# Side-chain choices for a minibinder against dynein light chain Tctex-type 1

A phenylalanine on a β-strand was the landmark of this site on dynein light chain Tctex-type 1. An 82-residue minibinder was modelled with two of its helices lying across that ring and the surrounding strands.

Target sequence: MEEYHSGDEVAFSPDEASNAVKECIEGVIGGVDYNQNNVNQWTARIVEHSLTQLVKQGKPFKYIVNCAVMQKSGAGLHTANSCYWDTTTDGSCTVRWENRTMYCVVGVFAVAIAL

Starting binder: SMMRRVMLALIDQLRGLFGEPVEGAMRELRRIARSSRTDREMARRLERAIARLRRENPGSDEVQFALIAARSLLEVLVRFSQ

The predicted pose of the binder on its target:
């Protein structure tokens, strides 16, 4: 069964990437309230866990991951979780997450490497 | 360059995520990213612009968050390209 399922199994998948990232965010900050003293540690952990999960997918990409966390000010900033894709060889996905006290945005940028 | 492509992609995504409140700031960052000749020049100009725009927009959560996200990515890209 070589020729495959539709697309290229090595292609960047926004759904796979966003799901992996969402789980990493939940694992690090899902149960906590915003605390300015912990943001640097939280963002570093989210990036590290996201990179680990992305690399486990085994696709021929280098990944650039950034994470930002910000306290909610009370008035709702409504953003949907969204993925924005370039149709070239590079891919990207931005995940927006929130709980009652904070927002988190994680950007994933996949740069193809030759096999 | 890869840094330019990735910065432009994030800038466009931040515009989509936060809408009109960040349009002016994102337009300026995009202009810098497109007009800089080298990655080092781009990084230096973006760092200065982000710091200035944060000071100029202290009451806008949307602008602050978009700029924090842009700064975070820039820091990663500088480290990645070293």
């Amino acid at each position: 069964m070589e020729e495959y399922h539709s697309g290229d199994e090595v292609a960047f998948s926004p759904d796979e990437a966003s799901n992996a990232v969402k789980e990493c965010i939940e694992g690090v900050i899902g149960g906590v309230d915003y605390n300015q003293n912990n943001v640097n540690q939280w963002t570093a952990r989210i990036v590290e866990h996201s990179l680990t999960q992305l690399v486990k997918q085994g696709k021929p990409f280098k990944y650039i991951v950034n994470c930002a966390v910000m306290q909610k000010s009370g008035a709702g900033l409504h953003t949907a979780n969204s993925c924005y894709w370039d149709t070239t060889t590079d891919g990207s996905c931005t995940v927006r997450w929130e709980n009652r006290t904070m927002y988190c945005v994680v950007g994933v940028f996949a740069v193809a490497i030759a096999l | 360059s890869m840094m330019r492509r990735v910065m432009l992609a994030l800038i466009d995504q931040l515009r989509g995520l936060f809408g009109e409140p960040v349009e002016g700031a994102m337009r300026e960052l995009r202009r810098i990213a497109r007009s800089s000749r080298t990655d080092r020049e781009m990084a230096r100009r973006l760092e200065r612009a982000i710091a200035r725009l944060r000071r100029e927009n202290p009451g806008s959560d949307e602008v602050q968050f978009a700029l924090i996200a842009a700064r975070s990515l820039l820091e990663v890209l500088v480290r990645f390209s070293q």

Binder V6 and L10 in helix 1, and L73 in helix 4, gathered around the ring, target F109. Binder Q13 hydrogen-bonded to target S92 and T94, while binder D61 and F65 sat by target M70.

All structures were computed, and each substitution's effect was inferred from a model's assessment of the interface rather than measured. Every candidate was made by changing binder residues in the running best.

## 1. D12->Q and A69->T

Combining D12->Q with A69->T gave a large predicted gain over the start, and both were carried forward. Binder T69 kept the backbone hydrogen bond to target N66 and added packing against target V105. Position 12 had no consistent contact before or after, and binder R5 lost its salt bridge to target D90. Either the extra packing or the removal of a negative charge could have helped.

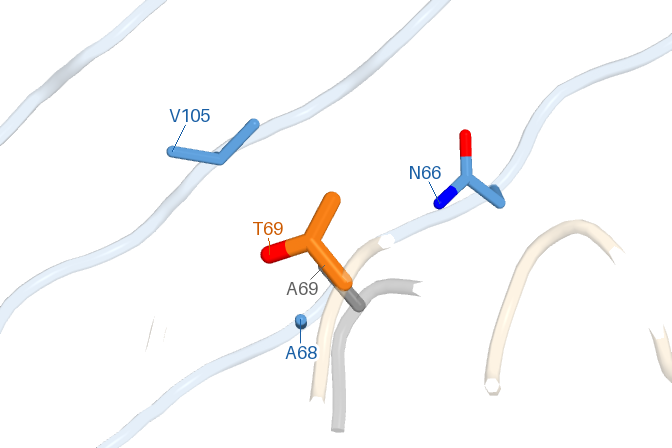
A69->T near target N66, A68 and V105, with the old side chain gray, the new one orange and target residues blue. Here and below, any dashes link polar atoms that lie close in one sampled model; the text follows the consensus of the predictions, so the two can differ.

## 2. I68->W

I68->W was expected to reduce affinity sharply. The isoleucine in helix 4 had rested against target M70, whereas tryptophan only grazed target V39 and V69. Binder D61 also lost its hydrogen bond to the backbone of target S73. The indole was probably too bulky to take over the isoleucine's place.

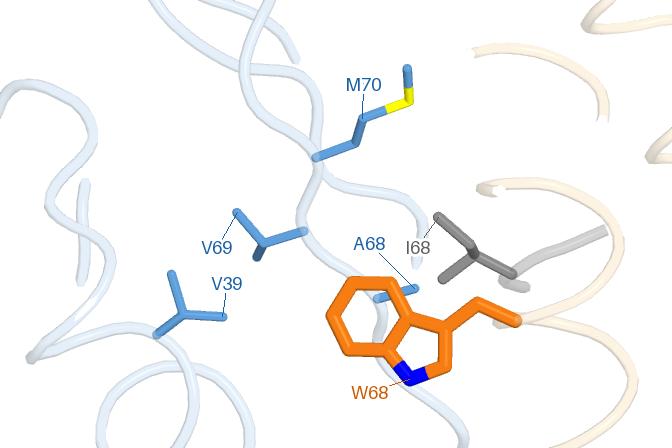
I68->W with target V39, A68, V69 and M70.

## 3. D61->S and L73->Q

Predicted affinity fell steeply with D61->S and L73->Q. Binder D61 had touched target M70 and hydrogen-bonded to target S73, while binder L73 had lain against target N66 and F109. This candidate could not be placed reliably, so its contacts were unknown. Shortening the aspartate or putting a polar amide beside the aromatic ring might each have been costly.

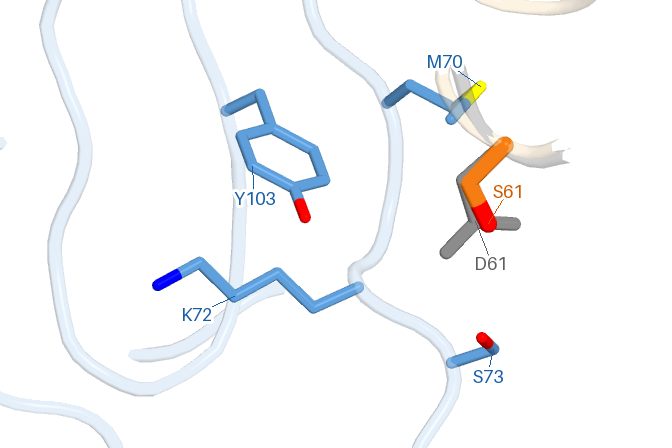
D61->S laid onto the earlier design's pose, beside target M70, K72, S73 and Y103.

## 4. Q13->A and F18->V

Together, Q13->A and F18->V were predicted to be very harmful. Binder Q13 had hydrogen-bonded to target S92 and T94, which an alanine side chain cannot do, and binder F18 had only brushed target V105. That made the glutamine the likelier cause, although the substitutions came together and the model found no dependable binding arrangement.

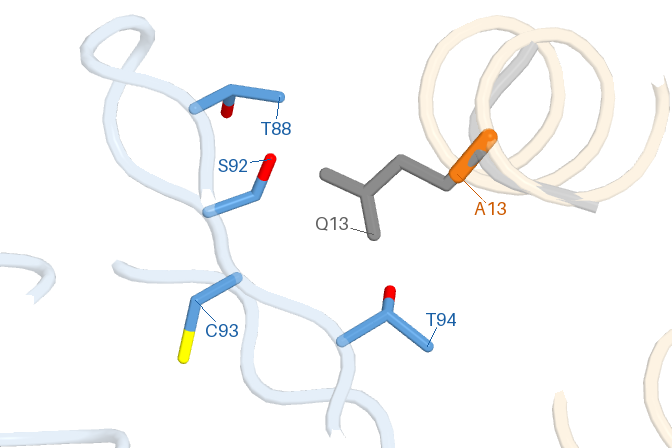
Q13->A superimposed on the earlier design's pose, with target T88, S92, C93 and T94.

## 5. F65->Y and T69->M

A large predicted loss followed F65->Y and T69->M. Binder F65 had covered a mostly nonpolar patch including target A68, M70, Y103 and V105, and binder T69 had met the same valine from one helical turn away. An added hydroxyl and a longer neighbor may have overcrowded this patch, but the candidate's placement was too uncertain to tell.

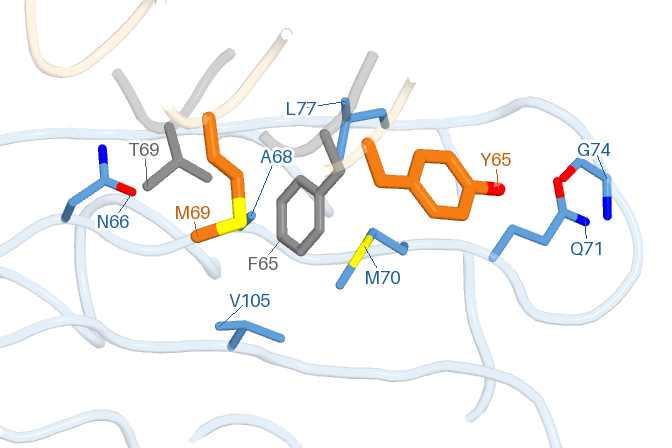
F65->Y and T69->M among target N66, A68, M70, Q71 and V105.

## 6. V6->W and F80->L

V6->W with F80->L was expected to enhance affinity, and this candidate became the running best. Both positions kept their partners, target F109 for binder W6 and target I64 for binder L80. Elsewhere, binder R5 gained a hydrogen bond to the backbone of target D90, while binder A9 lost contact with target F109. Tryptophan plausibly covered the phenylalanine better than valine had, though its share could not be separated from the leucine's.

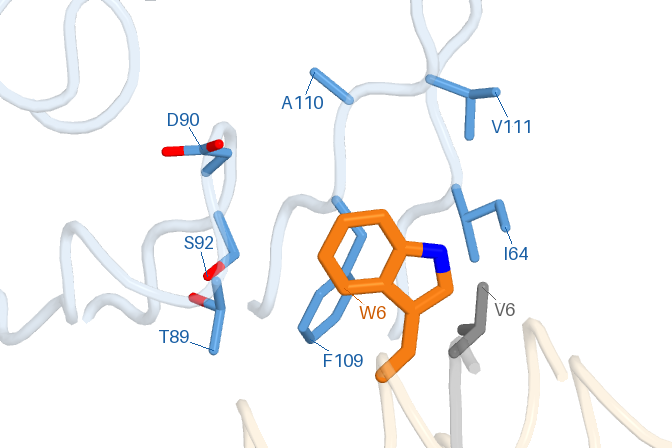
V6->W beside target I64, D90, F109 and V111.

## 7. F65->I

Predicted affinity increased with F65->I, which was kept. Isoleucine retained the contacts with target A68, M70, Y103 and V105 and gave up those with V69 and C104. Binder F18 now settled against target V105, while binder R5 lost its hydrogen bond. A compact, branched side chain apparently fitted this patch better than the ring, despite reaching less of it.

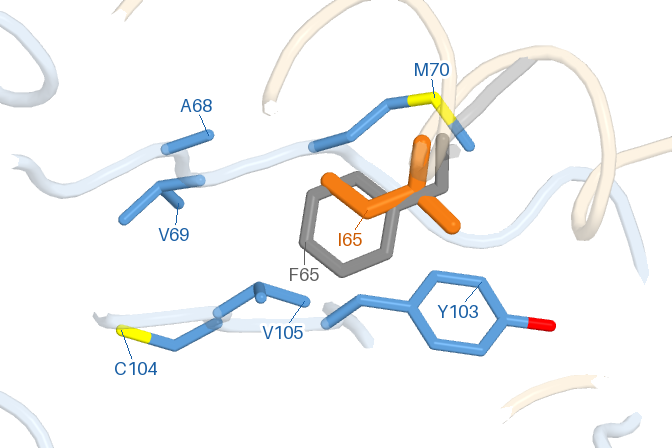
F65->I against target A68, V69, M70, Y103, C104 and V105.

## 8. W6->M and S72->F

The pairing of W6->M and S72->F was expected to hurt. Binder W6 had contacted target F109 and V111 in the running best, and methionine met target I64 and F109. Binder S72 had hydrogen-bonded to target N66 and the backbone of C67, whereas phenylalanine simply lay against target C67 and A68. The new nonpolar contacts may not have repaid the loss of the hydroxyl, the broad indole or both.

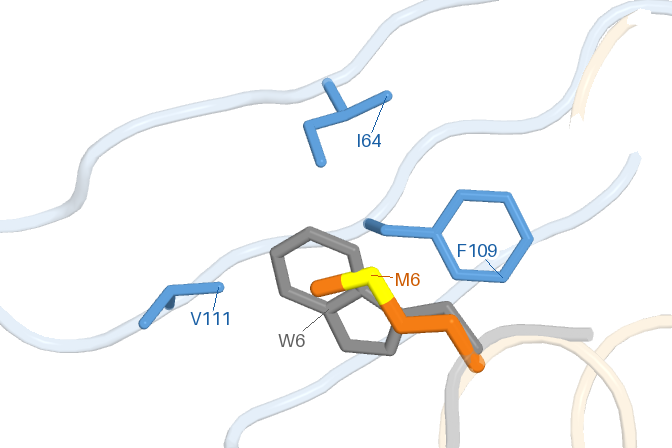
W6->M with target I64, F109 and V111.

## 9. Q13->I and L17->T

Q13->I plus L17->T produced a predicted loss. Binder I13 still touched target T94 but lacked the glutamine's hydrogen bonds to target S92 and T94. Binder T17 kept its contact and backbone hydrogen bond with target R96, yet no longer reached target C83, Y84 or T94. This stretch of helix 1 seemed better served by a polar residue at 13 and a nonpolar one at 17 than by the reverse.

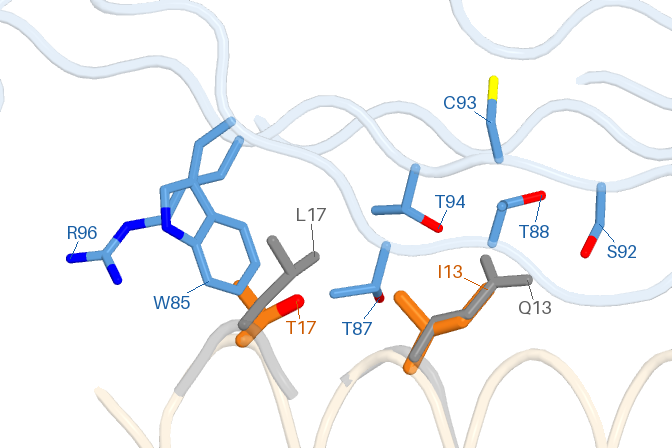
Q13->I and L17->T near target W85, S92, C93, T94 and R96.

## 10. T69->Q and L73->I

With T69->Q and L73->I, predicted affinity decreased. Binder Q69 stayed against target V105 and bonded to target N66 through its side chain, replacing the backbone bond, while binder S72 lost its own bond to that asparagine. Binder I73 kept the leucine's partners, target N66 and F109. The glutamine may have competed with the serine, though isoleucine's different branching could also have mattered.

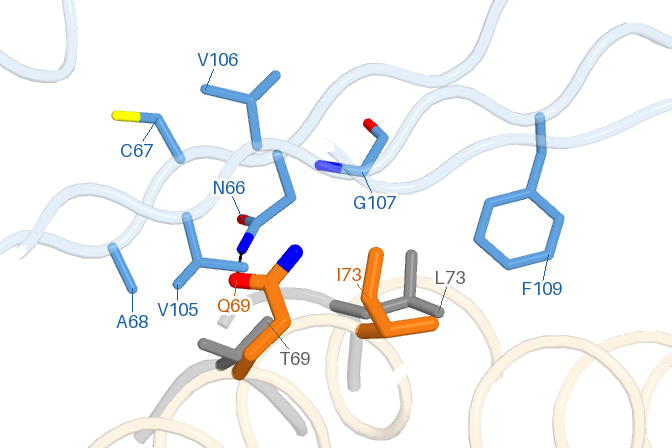
T69->Q and L73->I beside target N66, A68, V105 and F109.

## 11. L10->T and T69->A

L10->T and T69->A were jointly predicted to be helpful, and both entered the running best. Back at its starting alanine, position 69 held the backbone hydrogen bond to target N66 and still touched target V105. Binder L10 had leaned on target T94 and F109, while threonine only skimmed the ring. Meanwhile, binder A9 regained target F109, and binder Q13 reached target T87 and T88. Smaller side chains may have allowed their neighbors to sit closer.

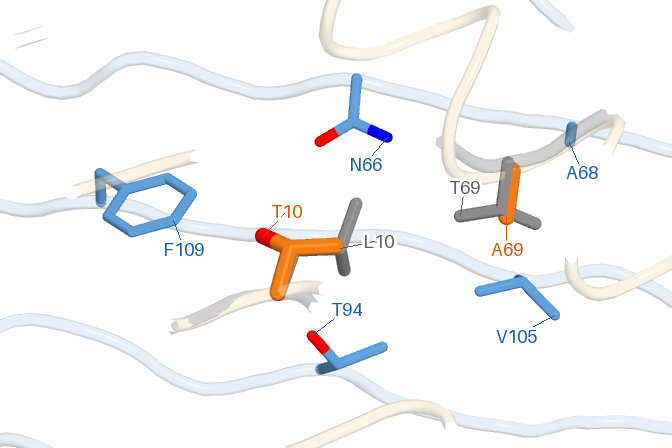
T69->A and L10->T with target N66, A68, T94, V105 and F109.

## 12. D61->Q and S72->L

D61->Q alongside S72->L was expected to reduce affinity greatly. Binder D61 had hydrogen-bonded to target S73 and Y103, with its negative charge near target K72. Glutamine bonded to the backbone of target Q71 instead. Binder L72 exchanged the serine's bond to target N66 for contact with target A68, and the whole binder shifted. These short polar residues probably helped hold helix 4 in register.

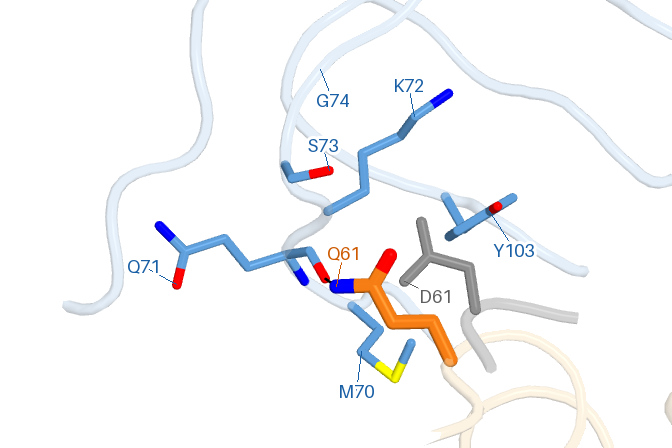
D61->Q near target M70, Q71, K72, S73 and Y103.

## 13. L73->F

On its own, L73->F was predicted to be harmful. Phenylalanine kept the contacts with target N66 and F109 and added target I64. Over on helix 1, however, binder Q13 lost target T87 and T88, and binder L17 lost target W85. The larger ring may have improved its own packing at the other helix's expense.

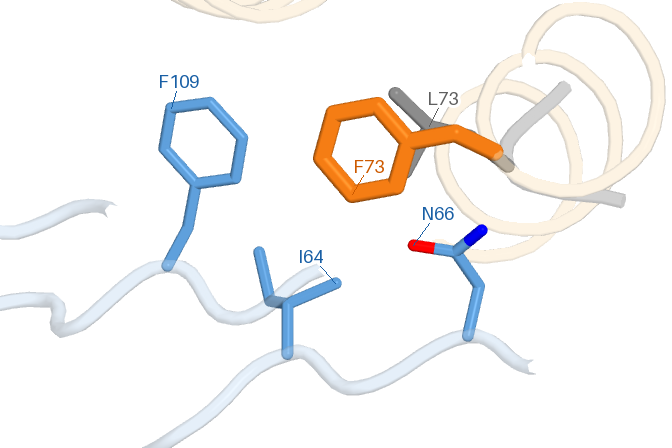
L73->F against target I64, N66 and F109.

## 14. Q12->N and Q64->F

The candidate carrying Q12->N and Q64->F showed a large predicted loss. Binder Q12 had come to rest on target T88 in the running best, and the shorter asparagine made no lasting contact. Position 64 touched target M70 with either side chain. Binder A9 and Q13 also lost some packing, suggesting a loosened helix 1, but the contacts did not fully explain the size of the drop.

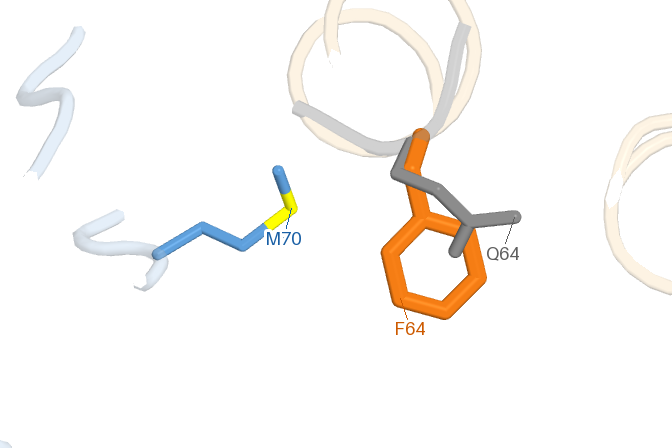
Q64->F beside target M70.

## 15. A9->M and L14->V

Predicted affinity declined after A9->M and L14->V. Methionine met target F109 just as alanine had, and position 14 stayed marginal, brushing target T94 but no longer V105. Binder Q13 lost contact with target D86 and T88, as did binder I68 with target A68. The direct contacts explained little, although extra bulk at position 9 may have nudged the binder outward.

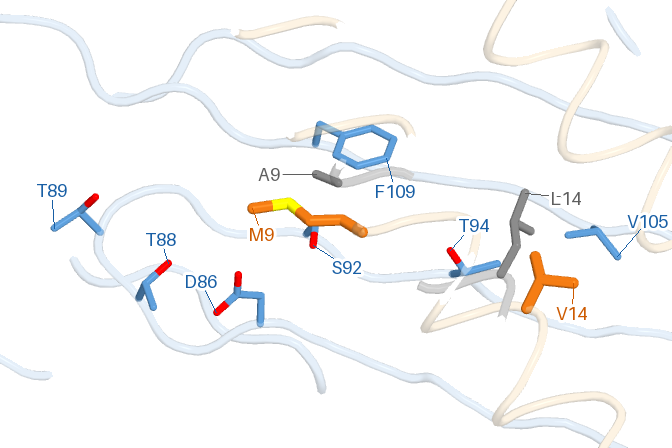
A9->M and L14->V among target D86, T88, T94, V105 and F109.

## 16. A9->L and L17->F

A9->L combined with L17->F was expected to hurt badly. Binder L9 lost the alanine's contact with target F109 and only glanced off target T88, T89 and S92. Binder F17 kept all the leucine's partners and added target V95, but binder Q13, between the two substitutions, lost target D86, T87 and C93. Enlarging its neighbors probably disturbed the glutamine's fit.

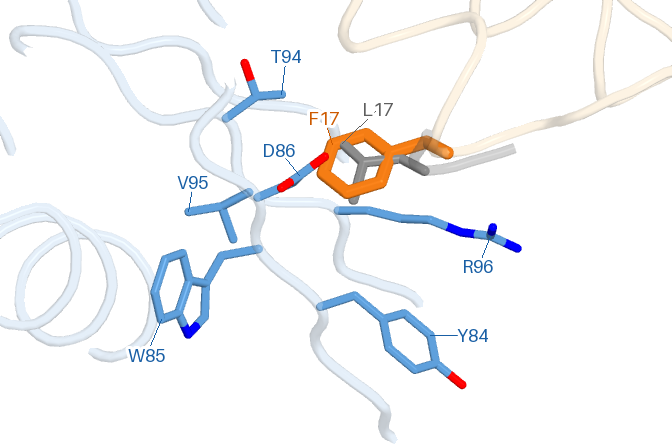
L17->F with target Y84, W85, D86, T94, V95 and R96.

## 17. Q13->S and F18->E

Q13->S and F18->E brought a steep decrease in predicted affinity. Serine still hydrogen-bonded to target T94 and gained a backbone bond to target R96, but it missed target S92 and the D86 to T88 stretch. Binder F18 had lain against target R96 and V105, whereas glutamate found no stable partner, even in the oppositely charged arginine. The binder shifted, plausibly because it had lost both polar reach and nonpolar support.

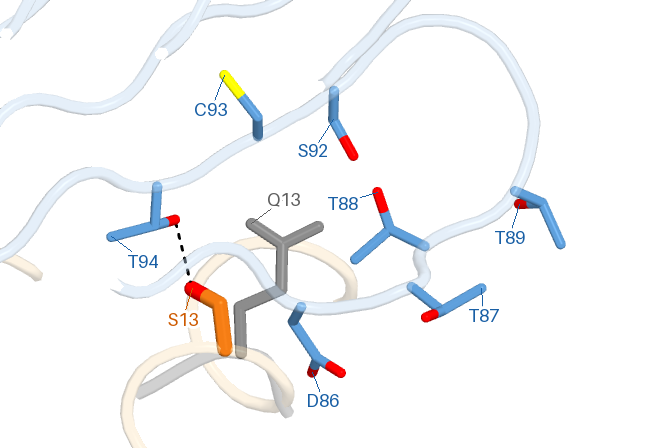
Q13->S near target D86, T87, T88, S92 and T94.

## The overall best design

Candidate 11 was the overall best, with a confidently modelled interface and a large predicted gain over the start. Its net substitutions were V6->W, L10->T, D12->Q, F65->I and F80->L.

Final binder: SMMRRWMLATIQQLRGLFGEPVEGAMRELRRIARSSRTDREMARRLERAIARLRRENPGSDEVQIALIAARSLLEVLVRLSQ

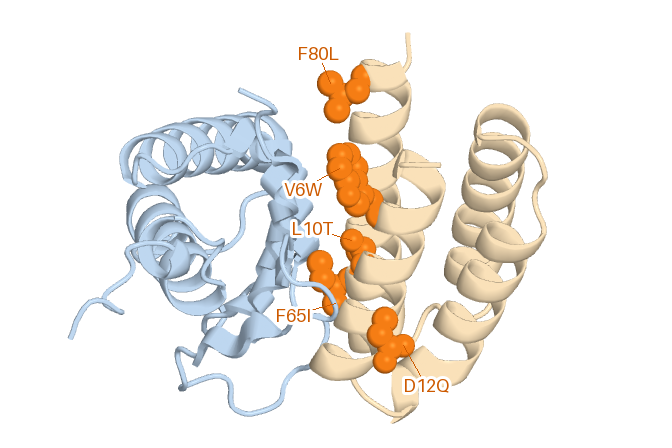
The final complex, with the target pale blue, the binder pale orange and side chains that differ from the start as orange spheres.

## What this target wanted from a binder

On binder helix 1, the predictions favored tryptophan at 6 over target I64, F109 and V111, with small residues at 9 and 10. They favored glutamine at 13 for its hydrogen bonds to target S92 and T94, supported by binder Q12 against target T88 and binder L17 and F18 around target R96. All of these preferences came from paired substitutions, so the individual contributions remained uncertain.

On helix 4, single substitutions gave firmer evidence. The predictions preferred aliphatic side chains to the aromatics tried: isoleucine at 65 and 68 over target A68 and M70, and leucine at 73 beside target F109. Paired substitutions also pointed to aspartate at 61 for target S73 and Y103, a small residue at 69 and serine at 72 for target N66, and leucine at 80 for target I64.

The predictions disfavored replacing the hydrogen-bonding side chains at binder positions 13, 61 and 72, or placing bulky ones at 9, 68 and 69. They tended to reward side chains sized to let both helices lie against the target at once.